Scientist: The target is a response regulator receiver domain protein from Actinomycetota. Its site mixes oily side chains with charged ones, so how does a helical minibinder cover the first kind while accommodating the second?

The target sequence is: MSTKYRVLIVDDEPDVLLSLRVILEAAGFEPSLAADGETALRRIDEQPLDVVLLDIMMPVLDGWFVLAELQGRAVRPQVIVCSAKTADADRERALNLGAAAYVTKPYSPDDLIAKIHTVLAQGQAHVTV

The starting binder is: DERRRRVARRMTRLYFAYERRFRRFRDDDDDDDDDDDDDDDDYSSLYFRLTFLDFALKIIIENDGRLPDDYLDDFEPVLDRYEALL

Folding the sequences together gives this model.
Amino acid sequence: MSTKYRVLIVDDEPDVLLSLRVILEAAGFEPSLAADGETALRRIDEQPLDVVLLDIMMPVLDGWFVLAELQGRAVRPQVIVCSAKTADADRERALNLGAAAYVTKPYSPDDLIAKIHTVLAQGQAHVTV
Amino acid sequence: DERRRRVARRMTRLYFAYERRFRRFRDDDDDDDDDDDDDDDDYSSLYFRLTFLDFALKIIIENDGRLPDDYLDDFEPVLDRYEALL
């Protein structure tokens, strides 16, 4: 069965959403978009998703809230946190809340695509181990 | 076709325009103390836009110098925004 991995892009900046959608479509993924944390959680509940690219620094409901809400769920997508914060404590917080990876800004499209593949491959390896 | 070639040339021109802005920002030799009034020059944003353009050019290379038609409609709005942000 040849299906594209489904990736939800969560970021409050329209420019980033538009650019990342194009990047992920070109890389062979099936992207969907959420401009805020509430929309992100709704999309996660409404459809199967393989990966969520989660920007932490969003107004109102930030990425920390979204990540924490996902932690109690039996079936959840792999979350890659994107943040300008470089402190070890922020990375540890993301991982403790169940993030599969933490990507610091600045990043390139190639870096992001590679991280997504790593997270997906690690998920496959964990299943077989 | 001619549209694919125009878009590829536009990507290339935008790439060098952003590369020039990114190089100025990275060099940190800005002796202008008046804080440029266009504060859209965020290092992370310039880096992302520059590398997005590089990513798009790689797609052209992988497709024998032609951007696929379905990417033209997706990429042109991004190029419009990137050009407006210069």

Colleague: Every structure and outcome here is computed rather than measured. The binder's second helix lays F48, F52 and F55 against the target's S19–A26 stretch and reaches its P106–S108 loop. The third helix runs past the target's L18, V22 and E25. Each variant is compared with the parent sequence, the best design so far.

Scientist: Can the Y71F variant out-bind the starting binder?

Colleague: Yes, it is predicted to, and it becomes the parent sequence. On the third helix, Y71 only grazes the target's E25 and A26, and F71 has no steady contact. The benefit may be indirect: binder D74 gains a salt bridge to target R21, and binder L85 meets target D15.

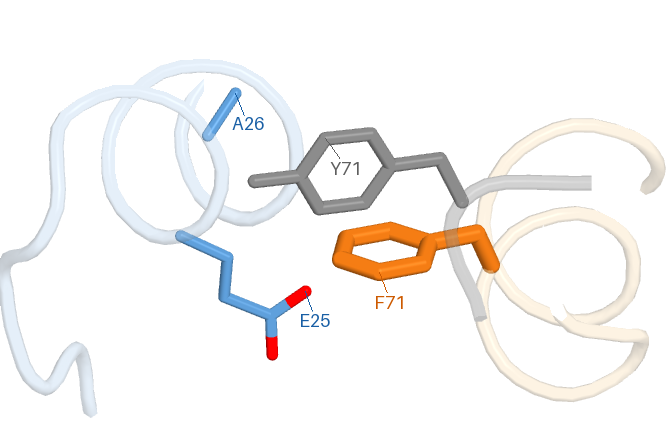
Y71F near target E25 and A26, with the old side chain gray, the new one orange and target residues blue. Dashes in these pictures mark polar contacts in a single prediction; the discussion ignores those that don't recur across predictions.

Scientist: Does a variant with F48R, F52Y and L85M retain less affinity than the parent sequence?

Colleague: Yes, far less is predicted, and no reliable pose emerges. In the parent, F48 covers the target's S19, L20, I23 and Y107, F52 covers its S19, V22 and I23, and L85 touches its D15. Burying a charge and a hydroxyl there is probably costly, though no mutation is isolated.

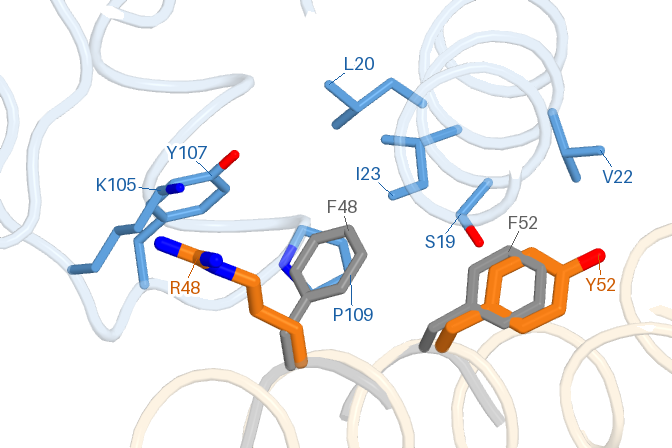
F48R and F52Y laid onto the parent's pose, near target L20, V22, I23 and Y107.

Scientist: After I59S, does binding go down?

Colleague: Yes, predicted binding drops. I59, on the second helix, brushes the target's A26, while serine makes no lasting contact. So marginal a contact explains little; isoleucine may also support the binder's own fold.

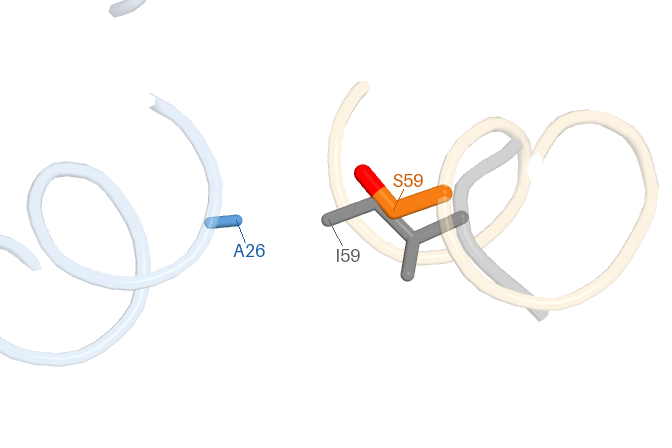
I59S beside target A26.

Scientist: Should I prioritize F48Q with D74R?

Colleague: No, predicted binding falls. Q48 hydrogen-bonds to the target's Y107 backbone but leaves its S19, L20 and I23. R74 gives up the salt bridge to target R21 and hardly reaches anything. The pose shifts, taking binder Y43 off target P106.

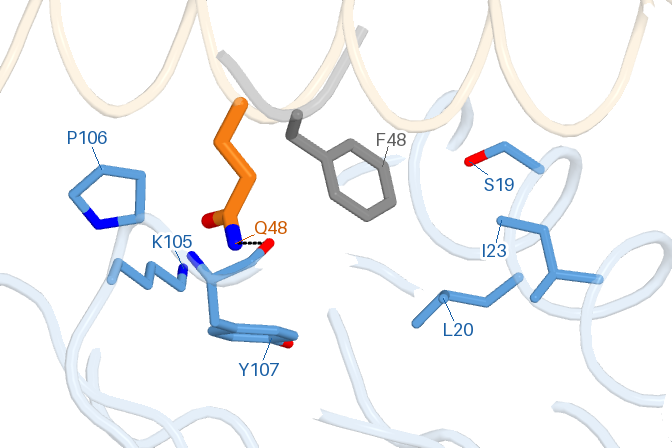
F48Q among target L20, I23, P106 and Y107.

Scientist: Does Y43W with D74R damage the interface?

Colleague: No, it likely benefits predicted binding, and both mutations are carried forward. W43 rests on the target's P106, as tyrosine did. D74 sat close to the like-charged target E25; R74 forms a salt bridge with it, though now beside the positive R21. That trade may help, but the larger ring could contribute too.

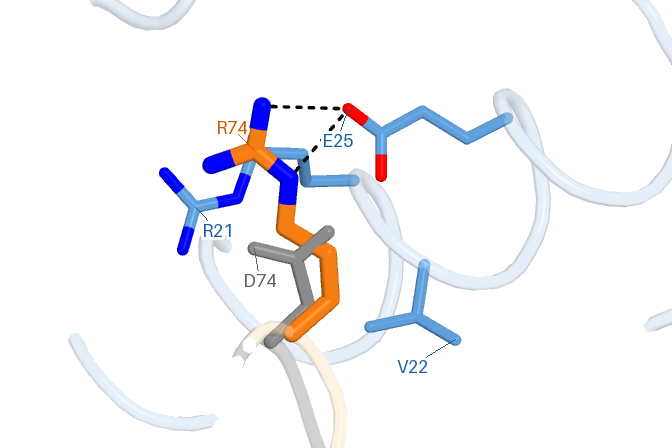
D74R near target R21, V22 and E25.

Scientist: Can a variant with T51Y, F52S and F55T out-bind the new parent sequence?

Colleague: No, it falls far short in the predictions, with no dependable pose. T51 sat against the target's S108, while the phenylalanines covered its V22, I23, A26 and P109 between them. Small polar replacements would plausibly leave that oily surface bare.

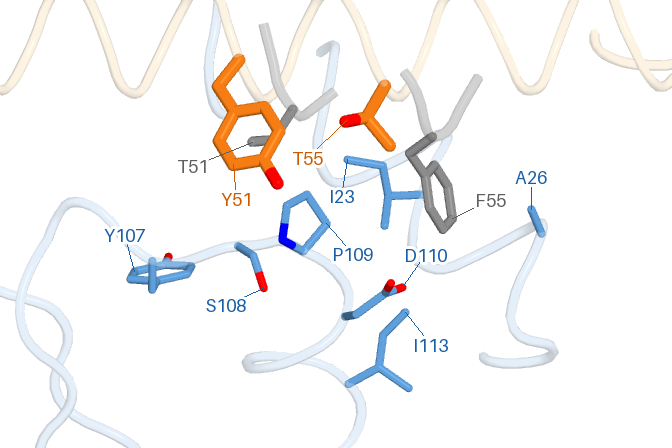
F55T and T51Y near target I23, A26, S108 and P109.

Scientist: Does T51Y alone retain less affinity?

Colleague: Yes, much less is expected. Tyrosine lies on the target's P109 instead of S108, and binder Y47, F48 and F55 lose their respective contacts with target Y107, I23 and I113. The ring seems too bulky here, prying its neighbours away.

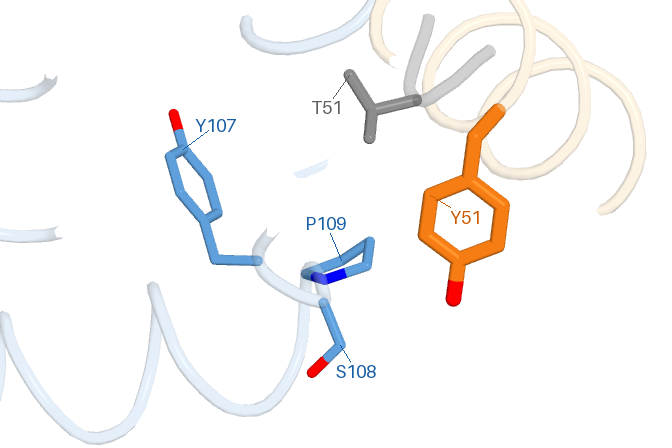
T51Y near target Y107, S108 and P109, with the old binder laid onto the new pose.

Scientist: With S44V, Y47M and F52R, does binding go down?

Colleague: Yes, predicted binding drops steeply, and the pose is uncertain. S44 and Y47 lay against the target's P106 loop. Arginine replacing F52 would bring charge to the target's V22 and I23, a plausible cause that can't be separated from the other mutations.

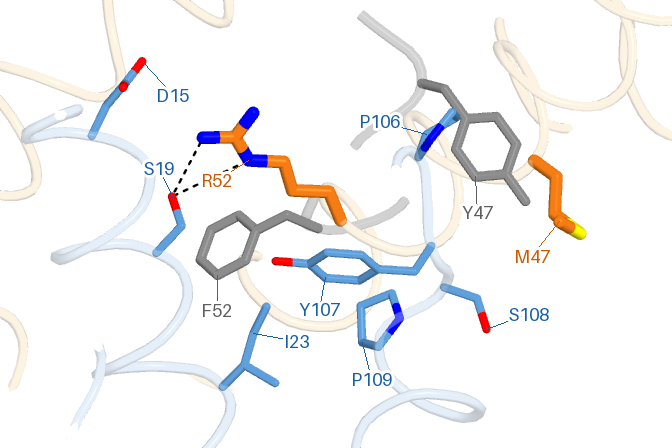
F52R and Y47M near target S19, I23, P106 and Y107.

Scientist: Should I prioritize Y47R, F48Q and T51S together?

Colleague: No, computed binding falls sharply. Q48 and S51 both hydrogen-bond to the target's Y107 backbone, but R47 keeps only P106, and Q48 abandons L20 and I23. The new bonds apparently don't repay the lost packing.

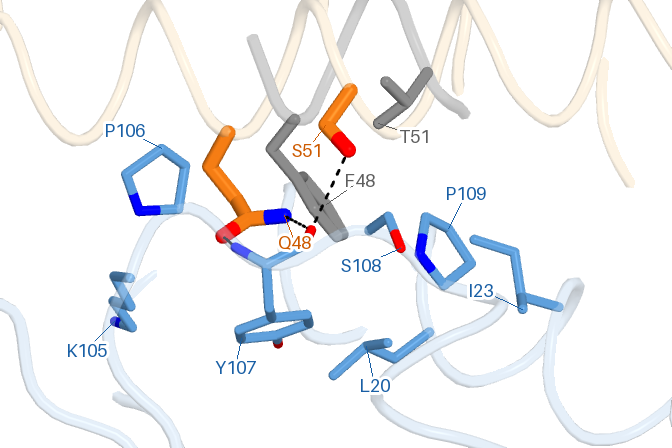
F48Q and T51S near target L20, I23, Y107 and S108.

Scientist: Does D1S with F48Q damage the interface?

Colleague: Yes, predicted binding likely suffers badly. Binder position 1 has no steady target contact either way, so suspicion falls on Q48, which again swaps oily packing for the backbone bond. The pose moves, and binder W43 loses target P106.

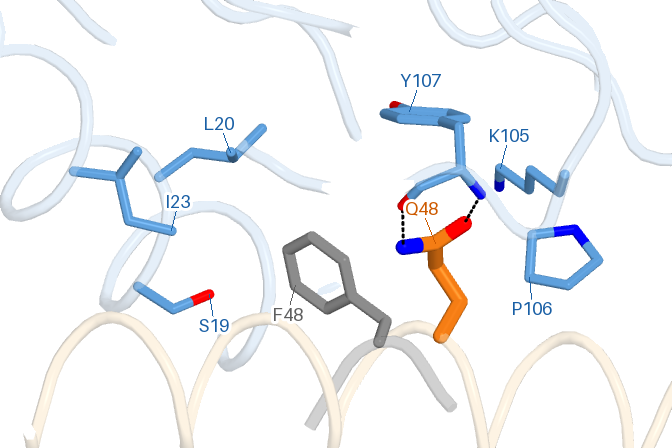
F48Q near target S19, L20, I23 and Y107.

Scientist: Can a variant with S44I, F48Q and F75L out-bind the parent sequence?

Colleague: No, it is predicted to fall well short. I44 meets the target's K105 instead of P106, Q48 turns toward that same loop, and L75 loses the phenylalanine's contact with target V22. The binder shifts, and its W43 and T51 leave the loop.

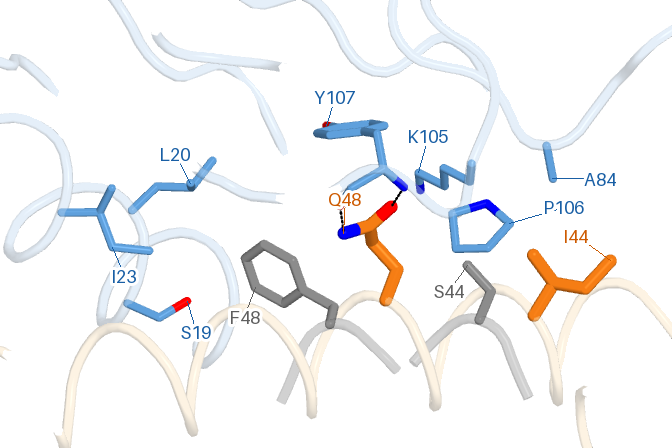
F48Q and S44I near target L20, K105, P106 and Y107.

Scientist: Does the S44T variant retain less affinity?

Colleague: Yes, it is predicted to retain less. Threonine touches the target's P106 as serine did, but binder F48 loses target I23. The extra methyl may nudge the helix, although the contacts leave that open.

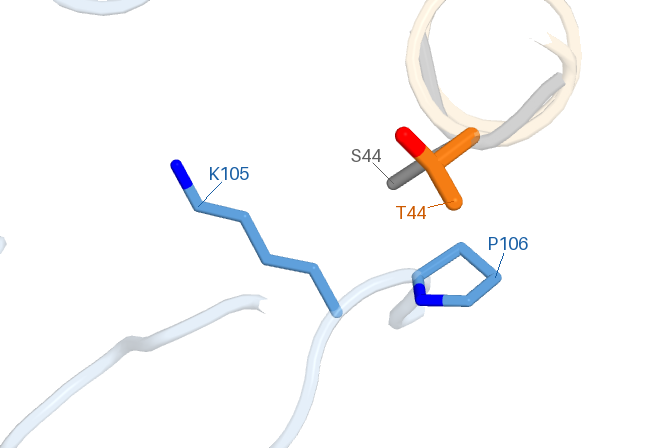
S44T beside target K105 and P106.

Scientist: After F48K, P77F and Y82V, does binding go down?

Colleague: Yes, by a wide margin in the predictions, and no trustworthy pose is found. Lysine would bring charge to the target's L20 and I23, and valine cannot make Y82's hydrogen bond to target S19. P77 only skimmed target L18. The blame can't be divided among them.

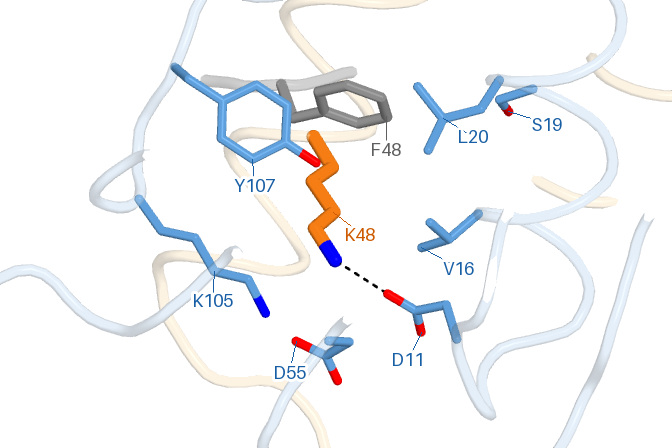
F48K near target V16, L20, K105 and Y107.

Scientist: Should I prioritize S44T, D70R and R81V together?

Colleague: Yes, predicted binding rises, making this the parent sequence. T44 stays on the target's P106, V81 replaces arginine against its D15, and position 70 has no steady contact before or after. Binder F48 trades target I23 for V16, and binder Y82 gains target D15. Since S44T alone is unfavorable, the gain presumably needs one or both of the others.

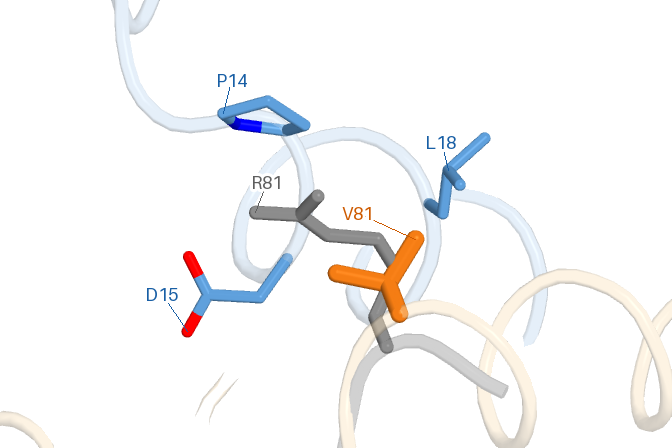
R81V near target P14, D15 and L18.

Scientist: Do Y47Q, F55W and F75L damage the interface?

Colleague: No, they likely improve predicted binding, and all are carried forward. Q47 keeps the target's P106. W55 retains its I23, A26 and P109 and adds V22, which L75 now only grazes. Binder F71 also reaches V22, and binder R70 forms a salt bridge with target E25. Tryptophan's broader ring may suit this oily patch, but its share isn't isolated.

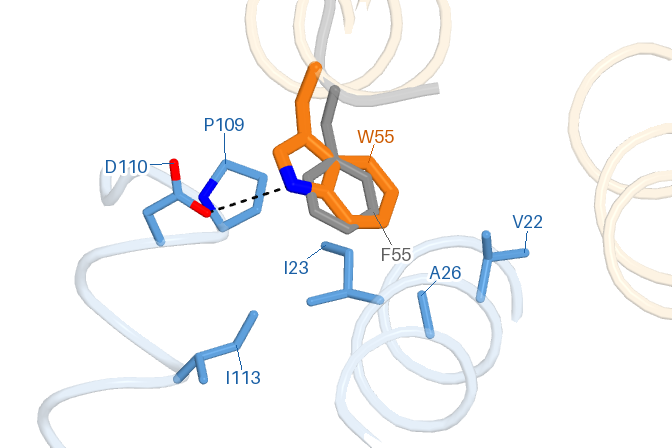
F55W against target V22, I23, A26 and P109.

Scientist: Can a variant with F48Q and L79F out-bind that parent sequence?

Colleague: No, it ties in the predictions, so the parent stays. Q48 exchanges the target's V16, S19 and L20 for P106 and the Y107 backbone bond, and binder Y82 loses its bond to target S19. Position 79 has no steady contact with either side chain. Perhaps W55 or F79 offsets the lost ring; the contacts don't settle it.

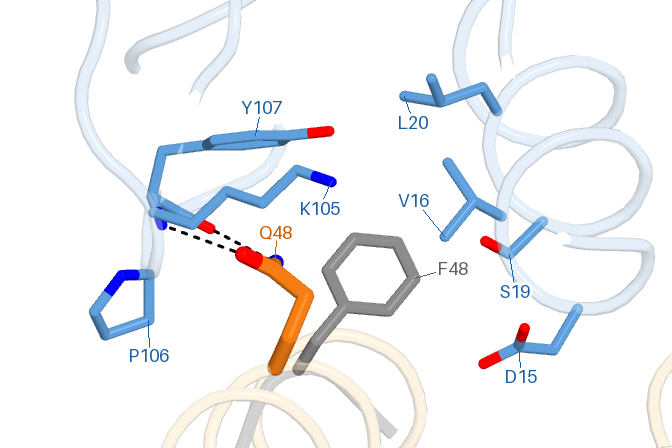
F48Q near target V16, L20, P106 and Y107.

Scientist: Which design is best overall?

Colleague: The one combining Y43W, S44T, Y47Q, F55W, D70R, Y71F, D74R, F75L and R81V. It is predicted to bind far better than the start, with a confidently modelled interface.

Its sequence is: DERRRRVARRMTRLYFAYERRFRRFRDDDDDDDDDDDDDDDDWTSLQFRLTFLDWALKIIIENDGRLPDRFLDRLEPVLDVYEALL

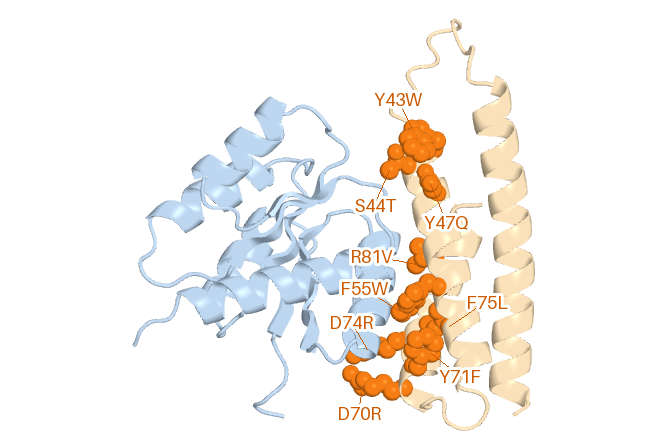
The final complex, with the target pale blue, the binder pale orange and side chains that differ from the start as orange spheres.

Scientist: So what does this target want from a binder?

Colleague: The predictions favor an aromatic core at binder positions 48, 52 and 55, covering the target's V16, L20, V22, I23, A26 and P109. Binder position 51 does well with a modest side chain like threonine against target S108, while binder W43 and Q47 rest on target P106.

Around that core, the best design pairs binder R70 and R74 with target E25, and binder R49 with target D15. Nonpolar binder residues F71 and V78 cover target V22 and L18, and binder Y82 hydrogen-bonds to target S19.

The predictions argue against bulk at binder position 51, serine at 59, and charged or small polar side chains in the core, although those core mutations always come with others. Variants with glutamine at 48 gain a backbone hydrogen bond, yet at best they tie.